A tyrosine on a short helix sits at the heart of this site on the yippee-like protein from Tremellales fungi, with loops supplying most of the surface around it. The binder is a nanobody, and we compare a series of its variants, each against the best so far, called the working design. The structures, and whether each change helps or hurts binding, are computed predictions that no measurement has confirmed.

Target sequence: MGKQYRVYLAGESVFVCRQCGNHLAVGESVISKQFHGQHGRALLVDHAVNVYCGKADEREMRTGKHTVRDVSCKVCHTVLGWKYDLAYEFEQKYKENKYILEREMITERPEGRRDAKPRIEEVAMLSRRSPA

Starting nanobody: EVQLVESGGGLVQAGGSLRLFCAASGFPVSKYVSAWLRQAPGKRREWVALIFEGDNIIYAKSVKDRFTISRDNAKNTVSLQMNSLKPEDTAIYFCAKPSSPKDGKIDSWGQGTQVTVSS

Computed backbone of the complex, before any changes:
Amino acid sequence: MGKQYRVYLAGESVFVCRQCGNHLAVGESVISKQFHGQHGRALLVDHAVNVYCGKADEREMRTGKHTVRDVSCKVCHTVLGWKYDLAYEFEQKYKENKYILEREMITERPEGRRDAKPRIEEVAMLSRRSPA
Amino acid sequence: EVQLVESGGGLVQAGGSLRLFCAASGFPVSKYVSAWLRQAPGKRREWVALIFEGDNIIYAKSVKDRFTISRDNAKNTVSLQMNSLKPEDTAIYFCAKPSSPKDGKIDSWGQGTQVTVSS
Repeated sequence: MGKQYRVYLAGESVFVCRQCGNHLAVGESVISKQFHGQHGRALLVDHAVNVYCGKADEREMRTGKHTVRDVSCKVCHTVLGWKYDLAYEFEQKYKENKYILEREMITERPEGRRDAKPRIEEVAMLSRRSPA
Repeated sequence: EVQLVESGGGLVQAGGSLRLFCAASGFPVSKYVSAWLRQAPGKRREWVALIFEGDNIIYAKSVKDRFTISRDNAKNTVSLQMNSLKPEDTAIYFCAKPSSPKDGKIDSWGQGTQVTVSS
């Protein structure tokens, strides 16, 4: 039985994976809502949870060459955007270690109603239990 | 007709302070990312501080905790308060904005204002 950890965020708003509802970022971590991703508008965010990064890849972007990693949801494995590892243009280095989340892949939930505290839960991976 | 005019530069002793101002016209500073960049002699231009449309701020590591960017929407100005200045802060400082709010591409800046920090 494998173990997986999920972070549950709290705040005025929380962005979640559109496919599975997994928490990704609090509204307060959004630096700008006016960035542009692969297929439309995107968020530049300071920190994302419940994601994993792919291999480093060099891409020529509208603002110049960058090294990025695809960012995927830990639960449903949907590619959500990318993480900037390196920006080659000096004017773009502010992006380094920041995330792009594509608006098409996420949705914003209004303020959580329960307690305002974020939490971390260990969740068991189901391998031979059904319908348990 | 977008214009950005920097002011407030000058000569200051190490450890001193200066406040730079950027007067913007042709666009509202509240709707765009505004940036301070600098270029030292013989070096490439580098970013210093950015303030985004939602008032989120990013500082370069070399200036964090010493510099403060701020915006006055009523006066349509962006400011950079520079404290604890070091000789390595000597540069021409530029105020800049993107061509659009998308992706932070910076395409407009002023003539710059010289900051010289003597040891």

Numbering runs sequentially along each chain, without an antibody scheme. That tyrosine is the target's Y94. In the starting nanobody, our first working design, it meets framework residue W47 and CDR2 residues L50, F52 and I58.

## Trial 1: G104L

G104, in the binder's CDR3 loop, only grazes target Q92 and Y94. With leucine in its place, predicted binding is about the same, so glycine stays. The leucine rests on Y94 and its backbone hydrogen-bonds to Q92, but binder E53 loses contacts with target S32 and K33, which may cancel the gain.

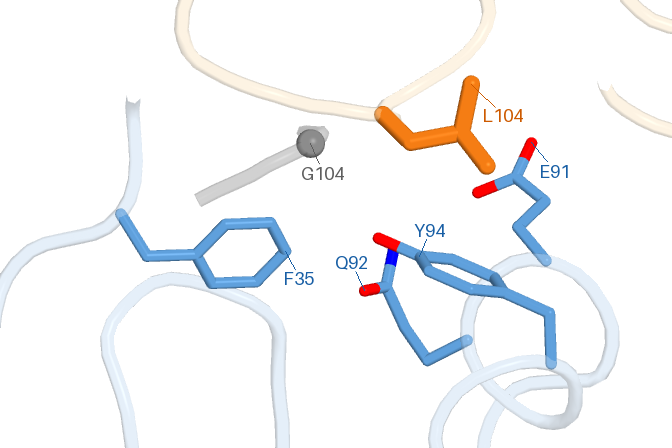
G104L beside target Q92 and Y94, with the old residue in gray, the new one in orange and target residues in blue. Here and below, any dashes link polar atoms that lie close in one sampled model; the text follows the consensus of the predictions, so the two can differ.

## Trial 2: E53D

Binder E53, in CDR2, hydrogen-bonds to target S32 and the K33 backbone, and touches Q34. The aspartate variant is predicted to be the weaker binder. Its placement is uncertain, but with the same charge and one less carbon, it may lack the reach.

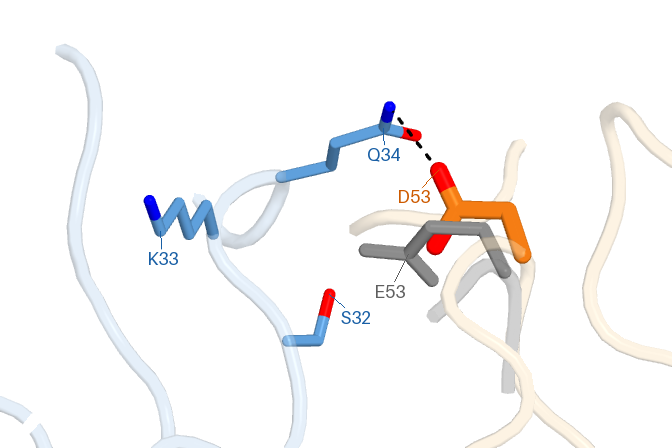
E53D beside target S32, K33 and Q34.

## Trial 3: D103T

Binder D103, in CDR3, forms a salt bridge with target R62. Under D103T, the interface is expected to weaken. No reliable structure emerges, though threonine's short, branched shape may be a poor substitute for aspartate's polar tip.

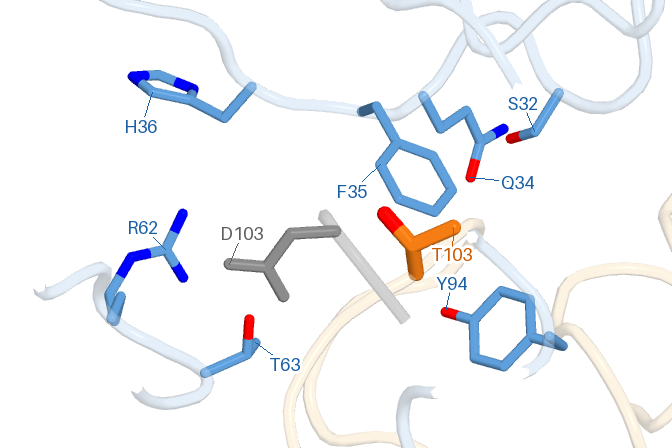
D103T, overlaid on the working design's pose, near target F35, H36 and R62.

## Trial 4: I58V

Binder I58 lies against target I31 and Y94. With valine here, the design is predicted to perform like the working design, which stays unchanged. Valine keeps I31 but no longer reaches Y94, suggesting that this particular contact adds little.

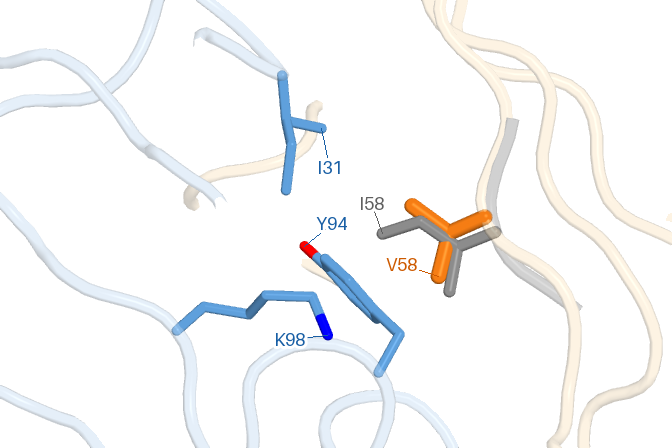
I58V with target I31, Y94 and K98.

## Trial 5: F52K

The ring of binder F52 nestles against target I31, S32 and Y94. With lysine in its place, predicted binding is far worse. The variant cannot be placed with confidence; a flexible, charged chain probably suits this largely nonpolar patch poorly.

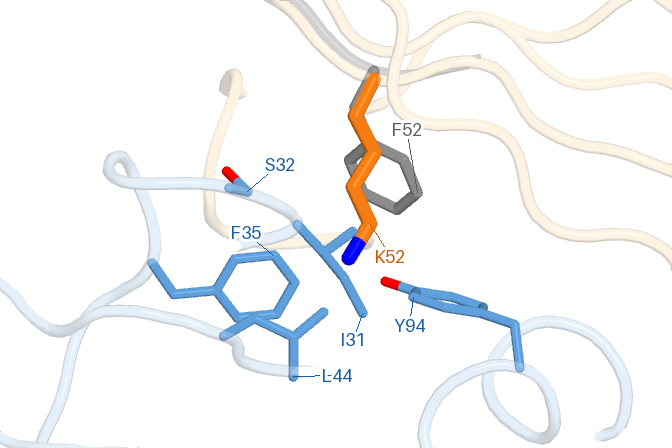
F52K, overlaid on the working design's pose, among target I31, S32 and Y94.

## Trial 6: D103Q

Glutamine removes the charge that pairs binder D103 with target R62. The variant is predicted to be neither stronger nor weaker, and aspartate stays. Q103 leans on target F35, while binder E53 loses contacts with S32 and K33. The salt bridge seems dispensable when another polar side chain finds a contact of its own.

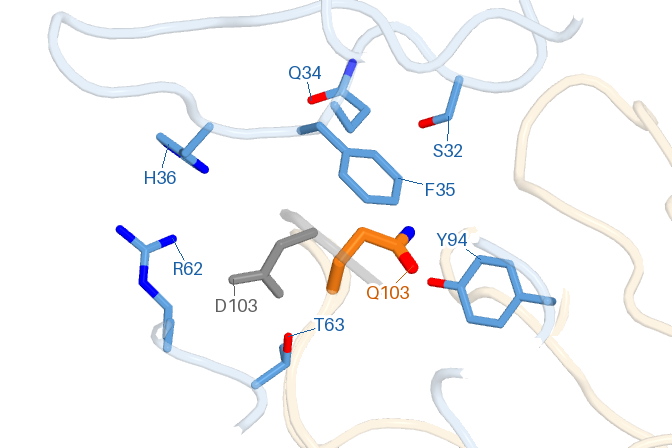
D103Q near target F35, H36 and R62.

## Trial 7: F52V and G104Y

Valine replaces the binder's ring against target I31, S32 and Y94, and tyrosine replaces the glycine skimming Q92 and Y94. Under these changes, the interface is expected to become much weaker. There is no dependable structure. Valine may leave a hollow, but the two effects cannot be separated.

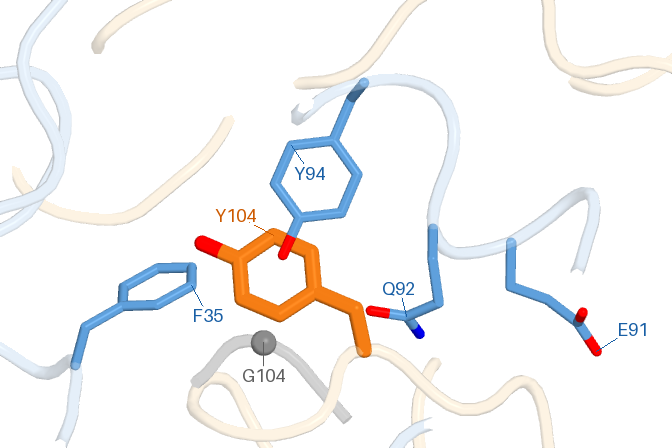
The G104Y change near target E91, Q92 and Y94.

## Trial 8: D103L

Leucine replaces binder D103, the partner of target R62, with a nonpolar group of similar shape. It is predicted to underperform the working design, and its contacts are unresolved. Since glutamine is tolerated and threonine is not, this position may prefer an acid or amide tip.

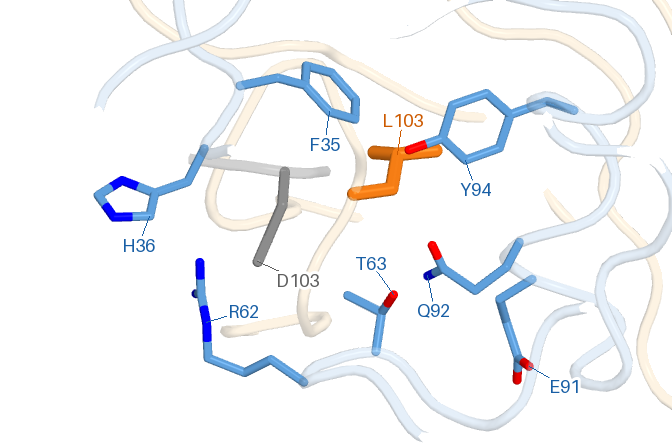
D103L, overlaid on the working design's pose, near target F35, H36 and R62.

## Trial 9: K102Y

Binder K102, in CDR3, only brushes target Q34, H36 and R62. With tyrosine in its place, predicted binding is far better, and this becomes the working design.

Y102 settles against Q34. Elsewhere, binder F52 reaches target F35, binder I58 reaches target K98, and binder D103 hydrogen-bonds to the target's H36 backbone. A rigid ring probably offers a steadier surface than a mobile lysine, helping its neighbors seat too.

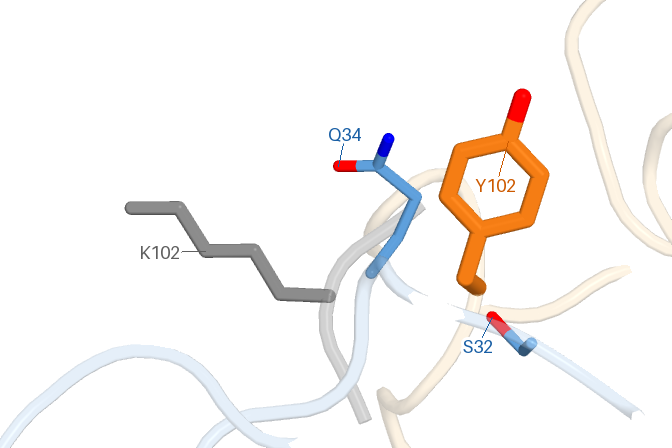
K102Y near target S32 and Q34, with the previous binder overlaid on the new pose.

## Trial 10: N56W

Binder N56, in CDR2, touches target I31 and hydrogen-bonds to the backbone of V30 and I31. The tryptophan variant is predicted to be a much weaker binder. Its ring spreads over target S29, I31 and D46 without those bonds. Other contacts appear, but binder Y102 leaves target Q34 and binder I58 leaves K98, so the bulk probably shifts the whole fit.

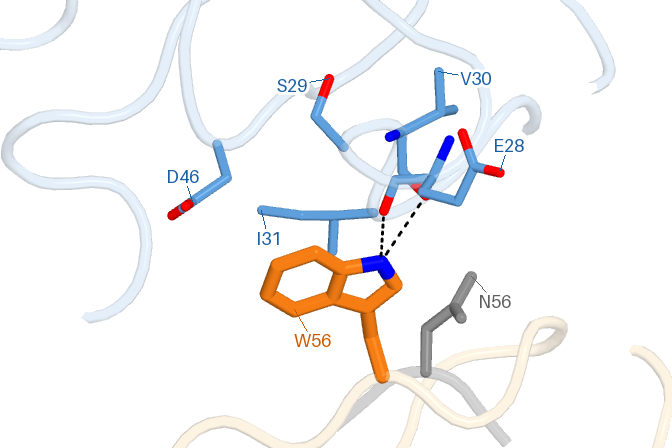
N56W near target S29, V30, I31 and D46.

## Trial 11: F52L

Binder F52 now contacts target I31, S32, F35 and Y94. Under F52L, the interface is expected to weaken sharply. No trustworthy structure results, but hydrophobicity alone seems insufficient without the flat ring.

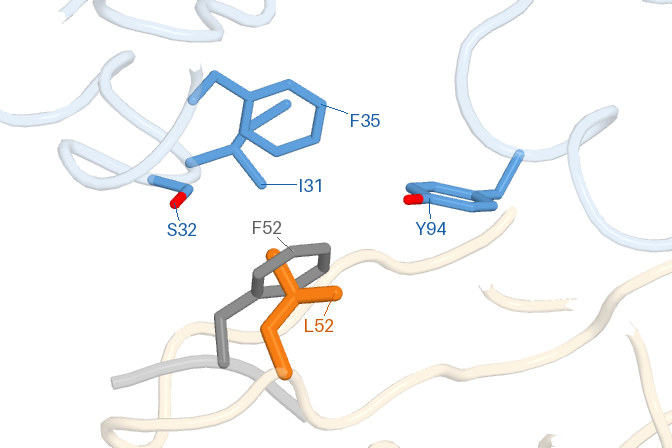
F52L among target I31, S32, F35 and Y94.

## Trial 12: Y102W and G104L

Binder Y102 rests on target Q34, while G104 has only faint contact with R62, T63 and Q92. With tryptophan and leucine respectively, the binder is predicted to underperform the working design.

W102 covers Q34 and H36, and L104 touches Y94 and makes a backbone hydrogen bond to Q92. However, binder D103 loses target F35 and its hydrogen bonds to H36. That may contribute, though neither change is tested alone on this design.

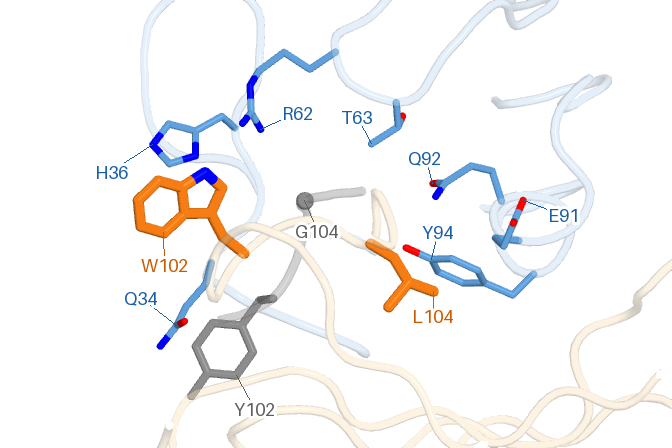
Y102W and G104L with target Q34, H36, Q92 and Y94.

## Trial 13: G104H

Histidine replaces binder G104 at the fringe of target R62, T63 and Q92. With it in place, predicted binding is about the same, and glycine stays. H104 touches target F35 and bonds to Q92 through its backbone, while binder D103 again loses F35 and H36. It looks like an even trade.

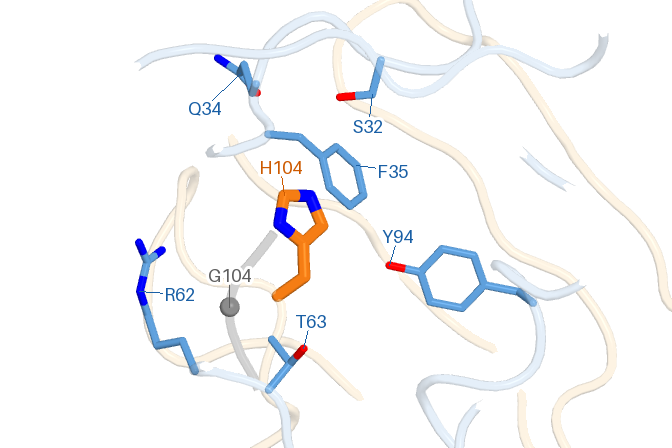
G104H near target F35, R62 and T63.

## Trial 14: I106F

Binder I106, in CDR3, sits against target E91. The phenylalanine variant is predicted to be the stronger binder and becomes the working design.

F106 meets target Y94 instead, and an aromatic neighbor probably suits a nonpolar side chain better than glutamate does. Binder K31 also gains a backbone hydrogen bond to target Q34, and binder Y102 reaches H36, although contacts with target F35 are lost.

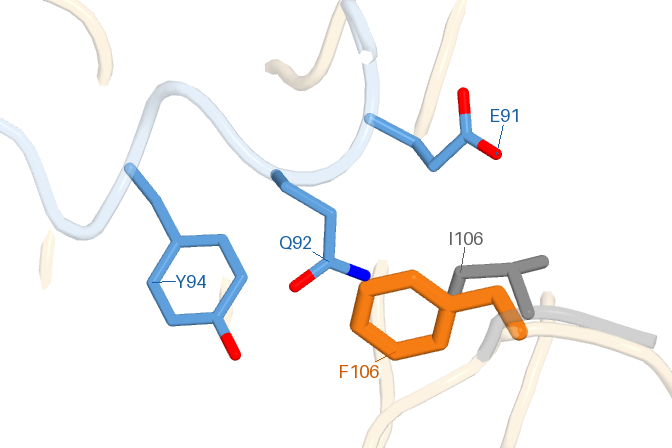
I106F beside target E91, Q92 and Y94.

## Trial 15: N56T and I58L

Threonine replaces binder N56, which bonds to the backbone of target V30 and I31, and leucine replaces I58, which touches Y94 and K98. The pair is predicted to outperform the working design, and both changes carry forward.

T56 touches I31 without the hydrogen bonds, and L58 keeps Y94. In the framework, R45 regains a salt bridge to target E91, W47 also meets E91, and E46 meets target F90. The nanobody may sit better against the helix, but neither change can be credited alone.

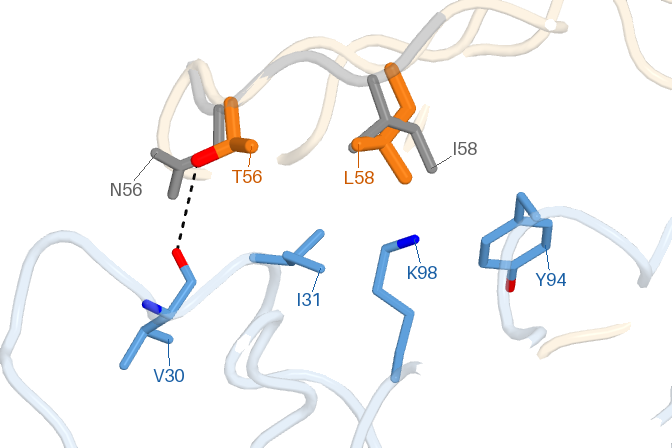
N56T and I58L with target V30, I31, Y94 and K98.

## Trial 16: K31P

Binder K31, in CDR1, hydrogen-bonds through its backbone to target Q34. Under K31P, the interface is expected to weaken. Proline retains only a glancing contact with Q34, and binder Y102 trades target H36 and R41 for a hydrogen bond to Y94. Proline's constrained backbone probably disturbs the fit along this target loop.

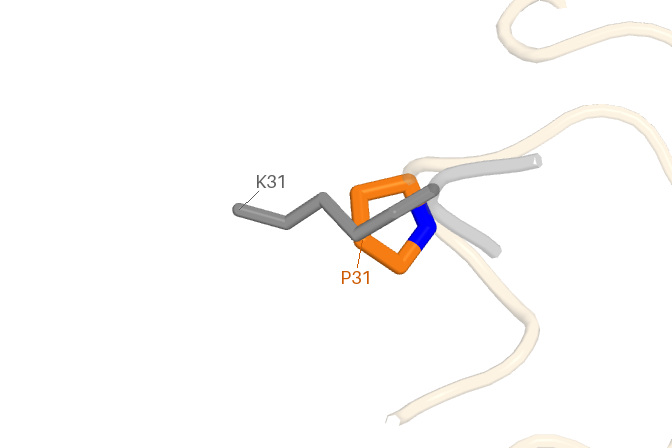
K31P, with no target residue close enough to be drawn.

## Trial 17: F52W and L58Y

Larger aromatics replace binder F52, against target I31, S32 and Y94, and binder L58, against Y94. The variant is predicted to fall far short of the working design. Its position on the target is unclear. Crowding around Y94 is plausible, from either change or both.

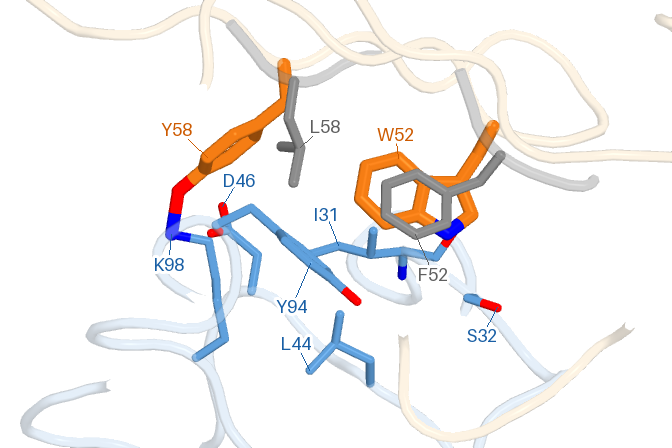
F52W and L58Y near target I31, S32, Y94 and K98.

## Trial 18: F52M and F106Y

Both binder phenylalanines touch target Y94, and F52 also meets I31 and S32. With methionine at 52 and tyrosine at 106, predicted binding is far worse. M52 keeps only I31, Y106 just skims E91, and binder Y102 loses target H36 and R41. Losing Y94 at both positions is a likely cause, though each change's share is unknown.

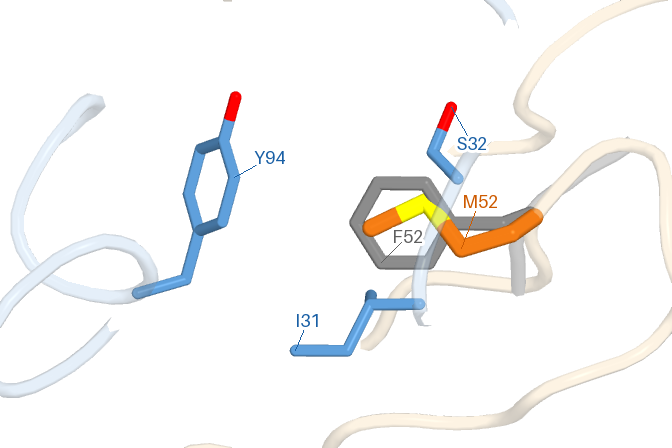
The F52M change with target I31, S32 and Y94.

## What this target wants

The best design comes from trial 15. It carries N56T, I58L, K102Y and I106F, and is predicted to bind far better than the start, with a confidently modelled interface.

Final nanobody: EVQLVESGGGLVQAGGSLRLFCAASGFPVSKYVSAWLRQAPGKRREWVALIFEGDTILYAKSVKDRFTISRDNAKNTVSLQMNSLKPEDTAIYFCAKPSSPYDGKFDSWGQGTQVTVSS

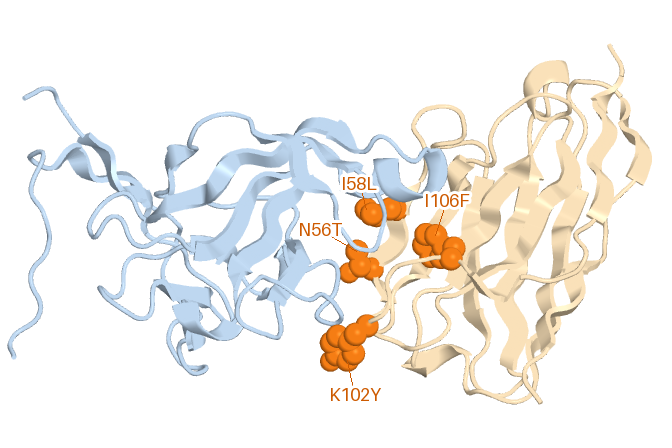
The final complex, with the target in pale blue, the binder in pale orange and side chains that differ from the start as orange spheres.

The predictions favor surrounding target Y94 with the binder's nonpolar W47, L50, F52, L58 and F106. Position 52 appears the most demanding: every variant lacking its phenylalanine, alone or with another change, fares far worse.

Along the target loop from I31 to H36, they favor a compact residue at binder position 56, glutamate's reach at 53, a backbone free to hydrogen-bond at 31, and tyrosine at 102, which in the final model touches target Q34, F35 and H36 and hydrogen-bonds to R41. Aspartate or glutamine serves at 103.

They argue against tryptophan at 56, proline at 31, aspartate at 53, and threonine or leucine at 103. At 104, glycine is enough: leucine and histidine add local contacts while others slip away, with no predicted gain in binding.